User: Which surface of the Burkholderiaceae DUF1871 domain-containing protein does this 68-residue minibinder cover?

Target: MKRAFIGLDLEVKKVLLKEWDPIGVGASPEADDEYNSYVQGISRMLREEKTVDELYSYLRWIEVEHIGLDGDELHTRTVAHRLMNLDKATR

Starting binder: QQQSAKLSSSATERYYNKALKYYVEYRAKKGKGKSKKAITKQAKKILSKMSPAALKALYKRIKKLLKN

Modelled complex:
Amino acid sequence: MKRAFIGLDLEVKKVLLKEWDPIGVGASPEADDEYNSYVQGISRMLREEKTVDELYSYLRWIEVEHIGLDGDELHTRTVAHRLMNLDKATR
Amino acid sequence: QQQSAKLSSSATERYYNKALKYYVEYRAKKGKGKSKKAITKQAKKILSKMSPAALKALYKRIKKLLKN
């Protein structure tokens, strides 16, 4: 059974794919779901009102420890702020 | 884990090998204190879980980063 993201989950998926995208898969339709495994955890963090620092740390862990890229600290912090702003529409 | 669960085709193997080569080169050039052996071991663990499309995207991204 295939589940489609809606609401906050859908908006989180869009930000991860279009704005964060540490691997660079955004233009590849075959990899549209590459970051789907992180979406629900991030949505939960937003609903639980985690701080932007906690969200930033999680994104950094994924890109540095899990994927093994250095990432861009400033860019990733910008993404964390973007995610925090999504919550206004679905709370 | 089943052998070659993530590497079921020759295209996947080609992208995996390209991504691995560039990943190790990138980390060795940028990393501090990590040996090439440690970098390679981590890379094999991470890359073996990626889709062929993600492996292709990763090696292209790292190739671009190496040129900067």

Model: It covers a hydrophobic patch formed by the target's Ile23, Val25, Ile67 and Leu69, bordered by acidic Glu30, Glu34 and Asp70. All structures and binding changes here are computed predictions, not measurements.

User: After Y26P/A54E/A57S, does the binder bind more or less avidly?

Model: Less avidly, the predictions suggest, so the start remains the incumbent. Binder Tyr26 originally rests on target Leu69 and Asp70, Ala54 on Glu34, and Ala57 on Ile23 through Val25. The mutant cannot be placed reliably. Proline may disrupt helix 1, and the new glutamate may repel target Glu34.

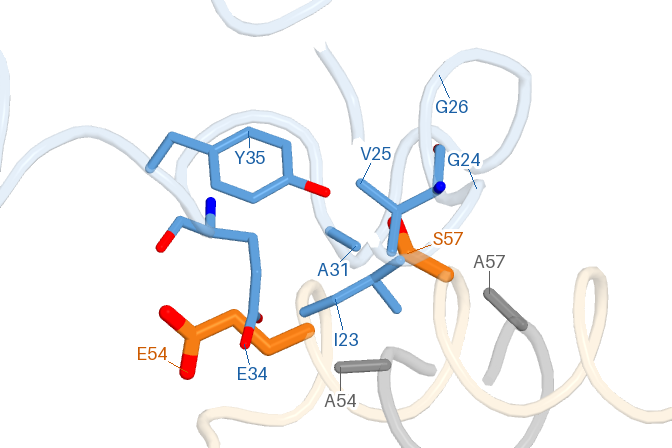
A57S and A54E are overlaid on the earlier pose, with old side chains gray, new ones orange and target residues, including Ile23, Val25 and Glu34, blue. Only one of the repeated predictions is pictured each time, with dashes for its possible hydrogen bonds; the text goes by what most predictions agree on, which may be fewer bonds.

User: Does binding get worse or better with M50F/L58Y?

Model: Better, by prediction, making this the incumbent. In the binder's loop, Phe50 keeps methionine's contact with target Ile23 and adds Ile67. On helix 3, Tyr58 keeps leucine's contact with target Leu69, adds Ile23 and Ile67, and hydrogen-bonds to the Ile67 backbone. The rings probably cover the patch more fully, outweighing losses such as binder Gln42's hydrogen bond to target Glu65.

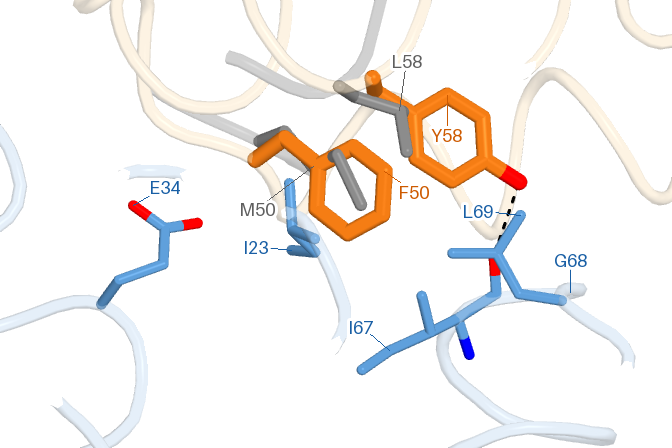
M50F and L58Y are shown with target Ile23, Ile67 and Leu69.

User: Would A53N/A57D make the binder better?

Model: Probably not; predicted binding is worse. Binder Ala53 grazes the target loop around Glu30, while Ala57 lies against target Ile23 and Val25. No dependable pose emerges for the mutant, perhaps because burying aspartate against hydrophobic side chains is costly.

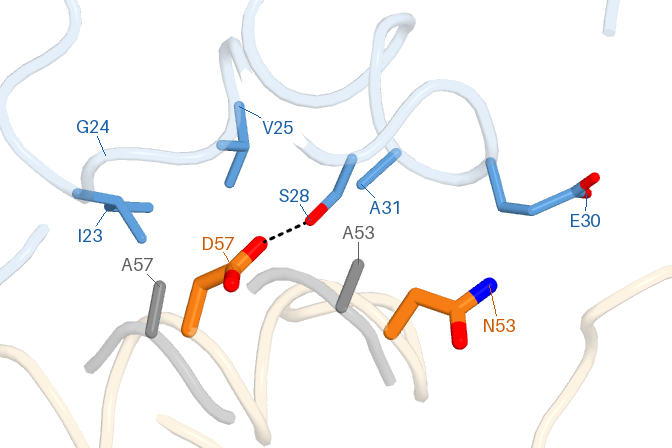
A53N and A57D appear beside target Ile23, Val25 and Glu30.

User: Claim: R61K binds better than the incumbent. Agree or disagree?

Model: Agree, it is predicted to bind better and is kept. Like arginine, Lys61 on binder helix 3 hydrogen-bonds to the backbone of target Pro22, but it also lies against Ile23 and Leu69. Its slimmer tip may let the hydrocarbon stem settle onto the patch.

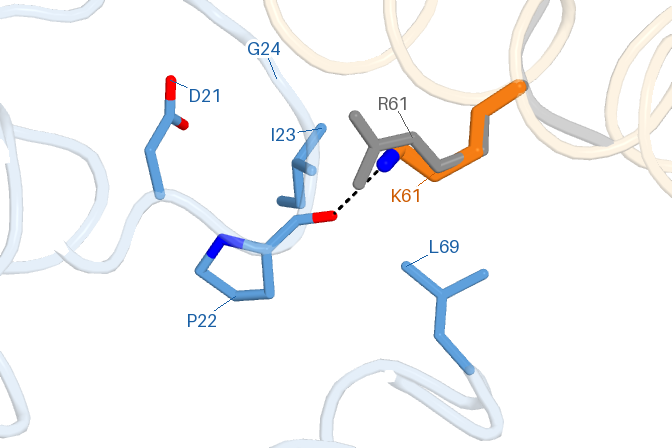
R61K is shown with target Pro22, Ile23 and Leu69.

User: After K32P/A53I, is binding more or less avid?

Model: Apparently neither; modelled binding looks unchanged, and the incumbent stays. Binder loop position 32 has no lasting target contact either way. Ile53 presses on target Glu30 and Ala31, which alanine only brushes, without evident benefit.

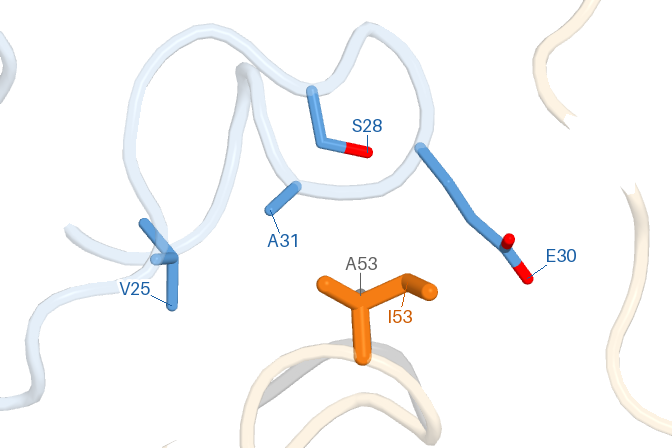
A53I appears beside target Glu30 and Ala31.

User: Is binding worse or better with Y23N/R27M/S51L?

Model: Far worse in the predictions. In the incumbent, Tyr23 rests on target Gly68, Arg27 forms a salt bridge with target Asp70, and Ser51 hydrogen-bonds to target Glu34. The mutant gives up the ring, the charge and the hydroxyl, and has no reliable placement. Any of those losses could matter.

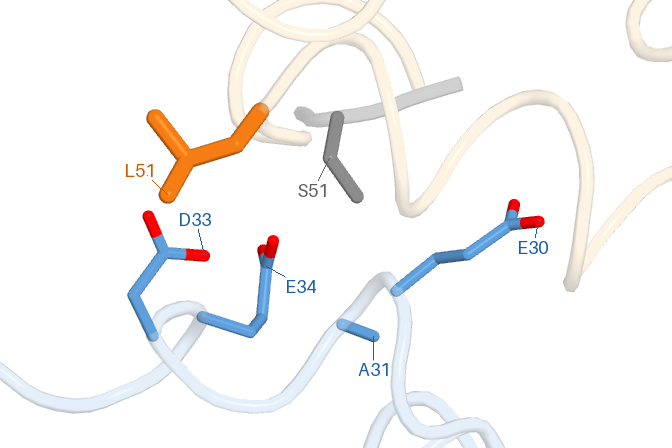
S51L is shown with target Asp33 and Glu34.

User: Would K49G/A53I improve the binder?

Model: Probably not; it is expected to bind worse. Binder Ile53 again meets target Glu30 and Ala31, while Gly49 loses lysine's faint contact with target Glu34 and His66. Glycine may loosen helix 2, though its effect is not isolated.

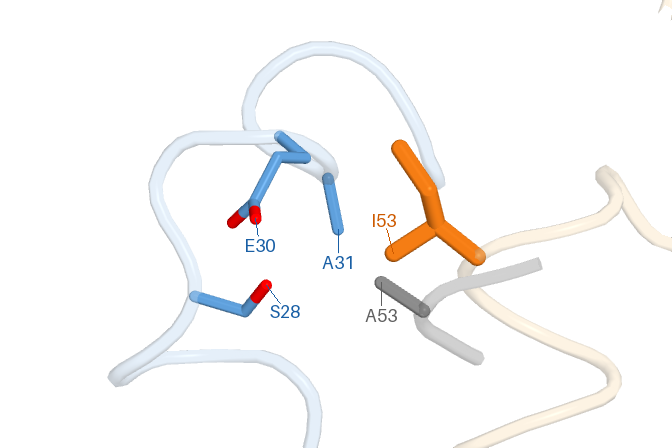
A53I appears with target Ser28, Glu30 and Ala31.

User: Claim: R27H/K30R beats the incumbent. Agree or disagree?

Model: Agree, computed binding improves, and both helix 1 swaps carry forward. Binder His27 trades arginine's salt bridge with target Asp70 for a hydrogen bond to the Gly68 backbone, while binder Tyr23 leaves that glycine. Arg30 preserves lysine's bridge to target Asp70. Giving the two positions separate partners may be what helps.

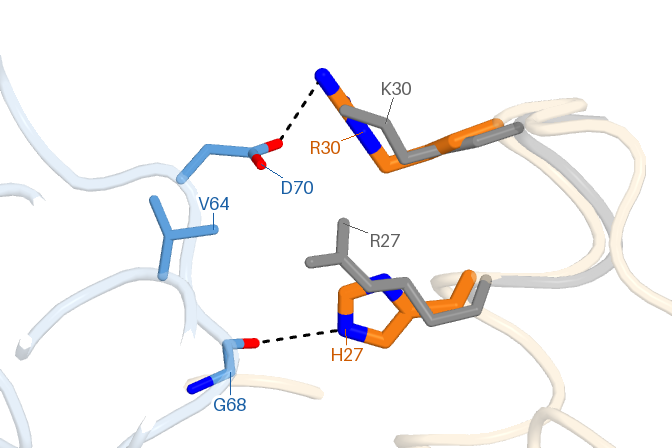
R27H and K30R are shown with target Gly68 and Asp70.

User: After Q2N/A57I/K64R, does it bind more or less avidly?

Model: More avidly, as modelled, and this becomes the incumbent. Binder Ile57 spans target Ile23 and Val25, where the previous incumbent's alanine reaches only Val25. Binder Tyr23 regains target Gly68, though Ala54 loses target Ile23. Binder positions 2 and 64 make no stable contact before or after, so hydrophobic filling at 57 is the likeliest, unproven, explanation.

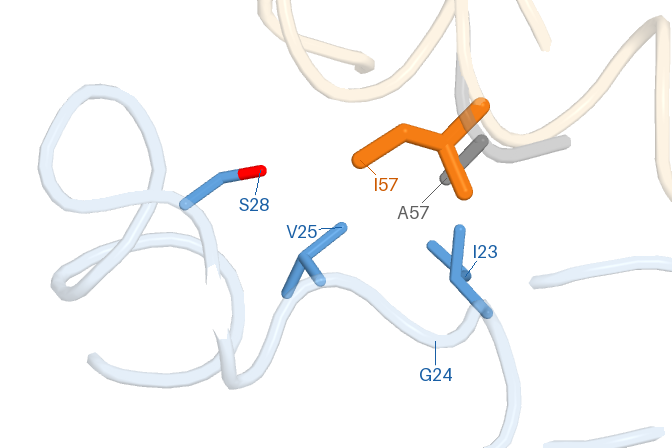
A57I appears beside target Ile23 and Val25.

User: Does binding get worse or better with R30K?

Model: Most likely neither; the prediction is about level, so Arg30 stays. Either side chain bridges to target Asp70, suggesting that the earlier helix 1 gain owes more to His27.

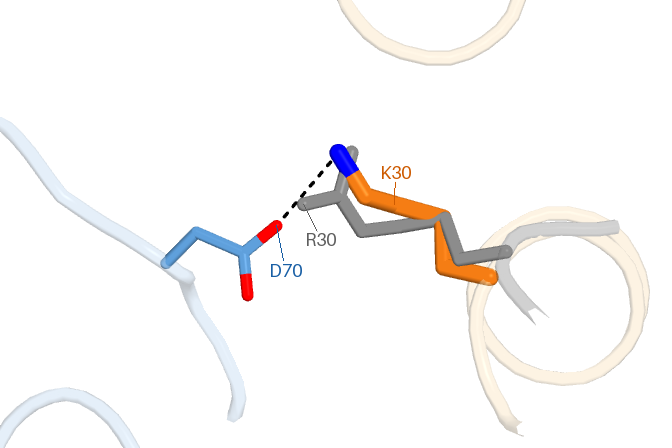
R30K is shown with target Asp70.

User: Would R30K/A53I make the binder better?

Model: Probably not; modelled binding worsens. Binder Ile53 touches target Glu30 just as alanine does, but Lys30 loses the bridge to target Asp70, and His27 its bond to target Gly68. Binder Leu65 gains contact with target Leu69 and Asp70. Since R30K alone is neutral, isoleucine may be shifting the interface in this combination.

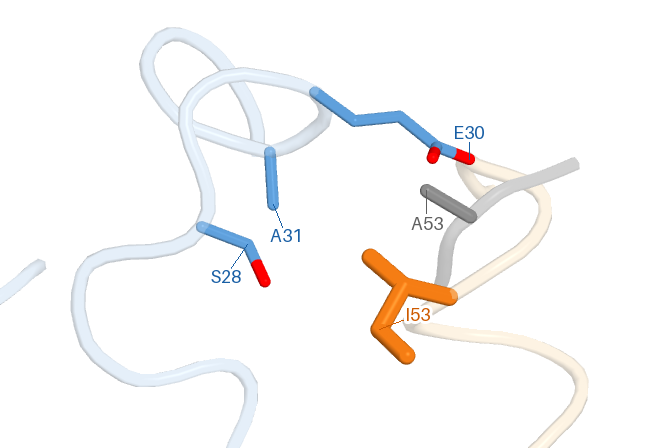
A53I is drawn beside target Ser28, Glu30 and Ala31.

User: Claim: S51R binds better than the incumbent. Agree or disagree?

Model: Disagree; it is predicted to bind far worse. In the binder's loop, Arg51 keeps the backbone hydrogen bond to target Glu34 and gains a salt bridge with Asp33, but serine's side-chain bond to Glu34 disappears. A small, well-placed hydroxyl seems more valuable here than a complementary charge.

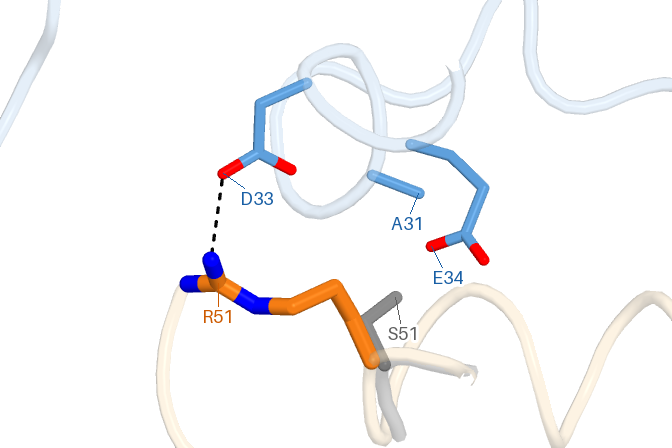
S51R appears with target Asp33 and Glu34.

User: After I39A/K49G, is binding more or less avid?

Model: Far less avid, by prediction. Binder position 39 has no lasting target contact either way, and position 49 merely loses a glancing touch on target His66. The contacts do not explain the drop; helix 2 may lose internal packing or rigidity.

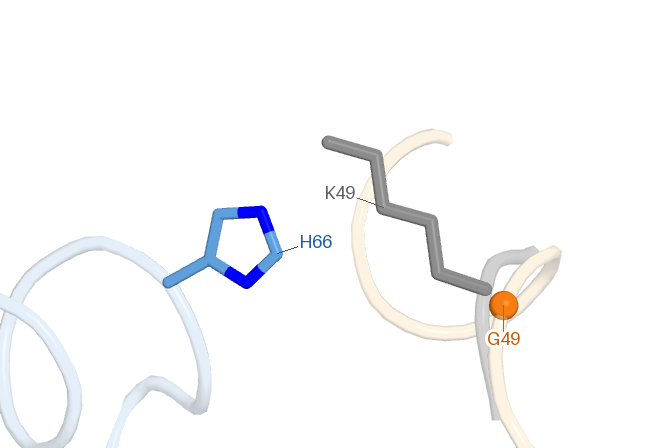
K49G is shown with target His66.

User: Does A53F make binding worse or better?

Model: Worse, the predictions indicate. Binder Phe53 extends alanine's contact with target Glu30 to Val25, Ser28 and Ala31, but binder Ile57 loses its hold on Val25. The ring may displace a more useful neighbor.

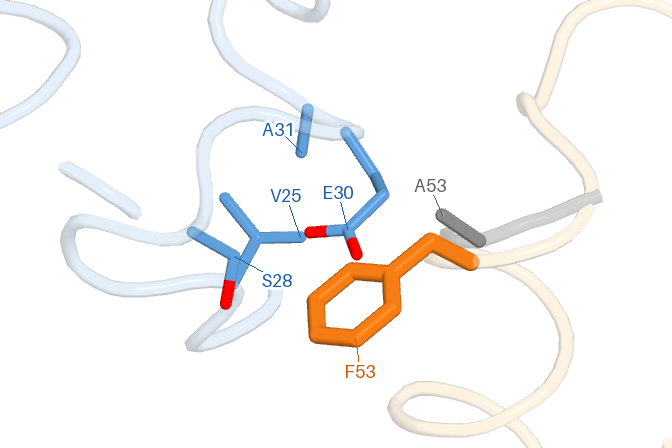
A53F appears among target Val25, Ser28, Glu30 and Ala31.

User: Would R30K/F50L/A53M improve the binder?

Model: Probably not; computed binding is far worse. Binder Leu50 only skims target Ile23 and Glu34, whereas phenylalanine sits on Ile23 and Ile67. Lys30 scarcely reaches target Asp70, and Met53 meets target Ser28 instead of Glu30. Losing the ring and crowding position 53 could both contribute.

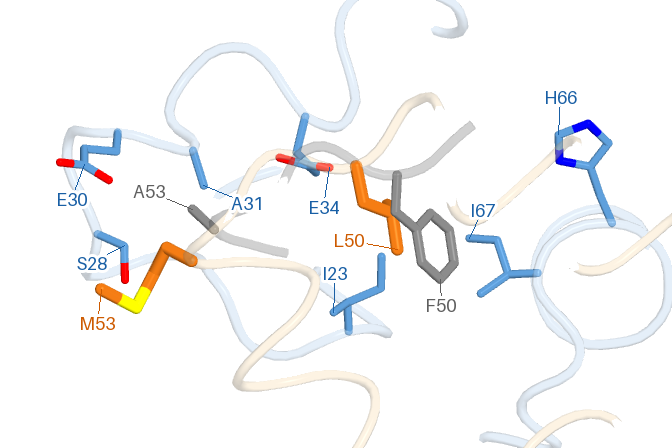
F50L and A53M are shown with target Ile23, Ser28, Glu30 and Ile67.

User: Claim: Y23F/Y58V beats the incumbent. Agree or disagree?

Model: Disagree; it is expected to bind far worse, and its pose is uncertain. Binder Phe23 retains the ring that tyrosine lays on target Gly68. Val58 lacks both the ring covering target Ile23, Ile67 and Leu69 and the hydroxyl bonding to the Ile67 and Gly68 backbones. That makes Y58V the likelier cause, though neither swap is tested alone.

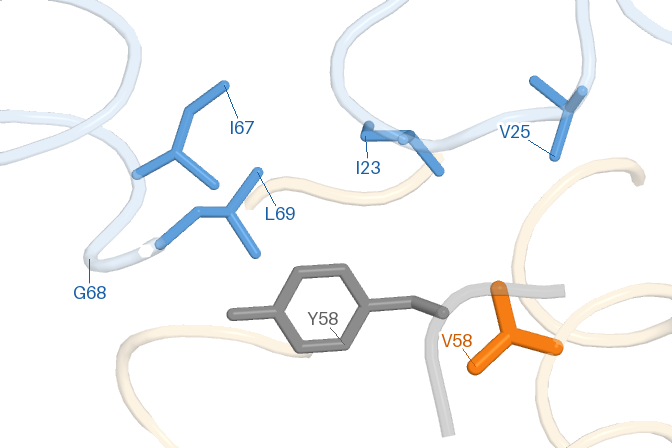
Y58V appears with target Ile23, Ile67, Gly68 and Leu69.

User: Which design is best overall, and what does this target want?

Model: The incumbent carrying Q2N/R27H/K30R/M50F/A57I/L58Y/R61K/K64R, which is predicted to bind far better than the start.

Final binder: QNQSAKLSSSATERYYNKALKYYVEYHAKRGKGKSKKAITKQAKKILSKFSPAALKIYYKKIKRLLKN

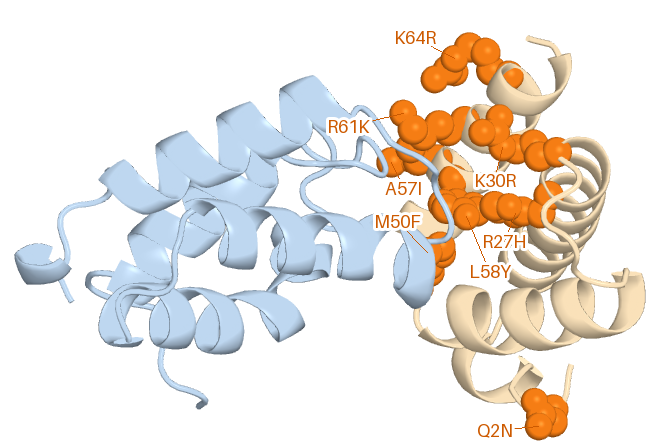
The final complex shows the target in pale blue and the binder in pale orange, with side chains changed from the start as orange spheres.

The predictions favor covering the target's hydrophobic patch with aromatics at binder positions 50 and 58, flanked by Ile46 and Ile57. They favor hydrogen bonds to exposed target backbone from binder His27, Tyr58 and Lys61. At the acidic rim, they favor binder Ser51 against target Glu34, and arginine or lysine at binder position 30 against target Asp70.

They disfavor bulk at binder position 51 and show no gain from enlarging Ala53. On the less certain evidence of combined swaps, they also discourage acids at 54 and 57, smaller side chains at 50 and 58, and swaps likely to weaken the binder's helices.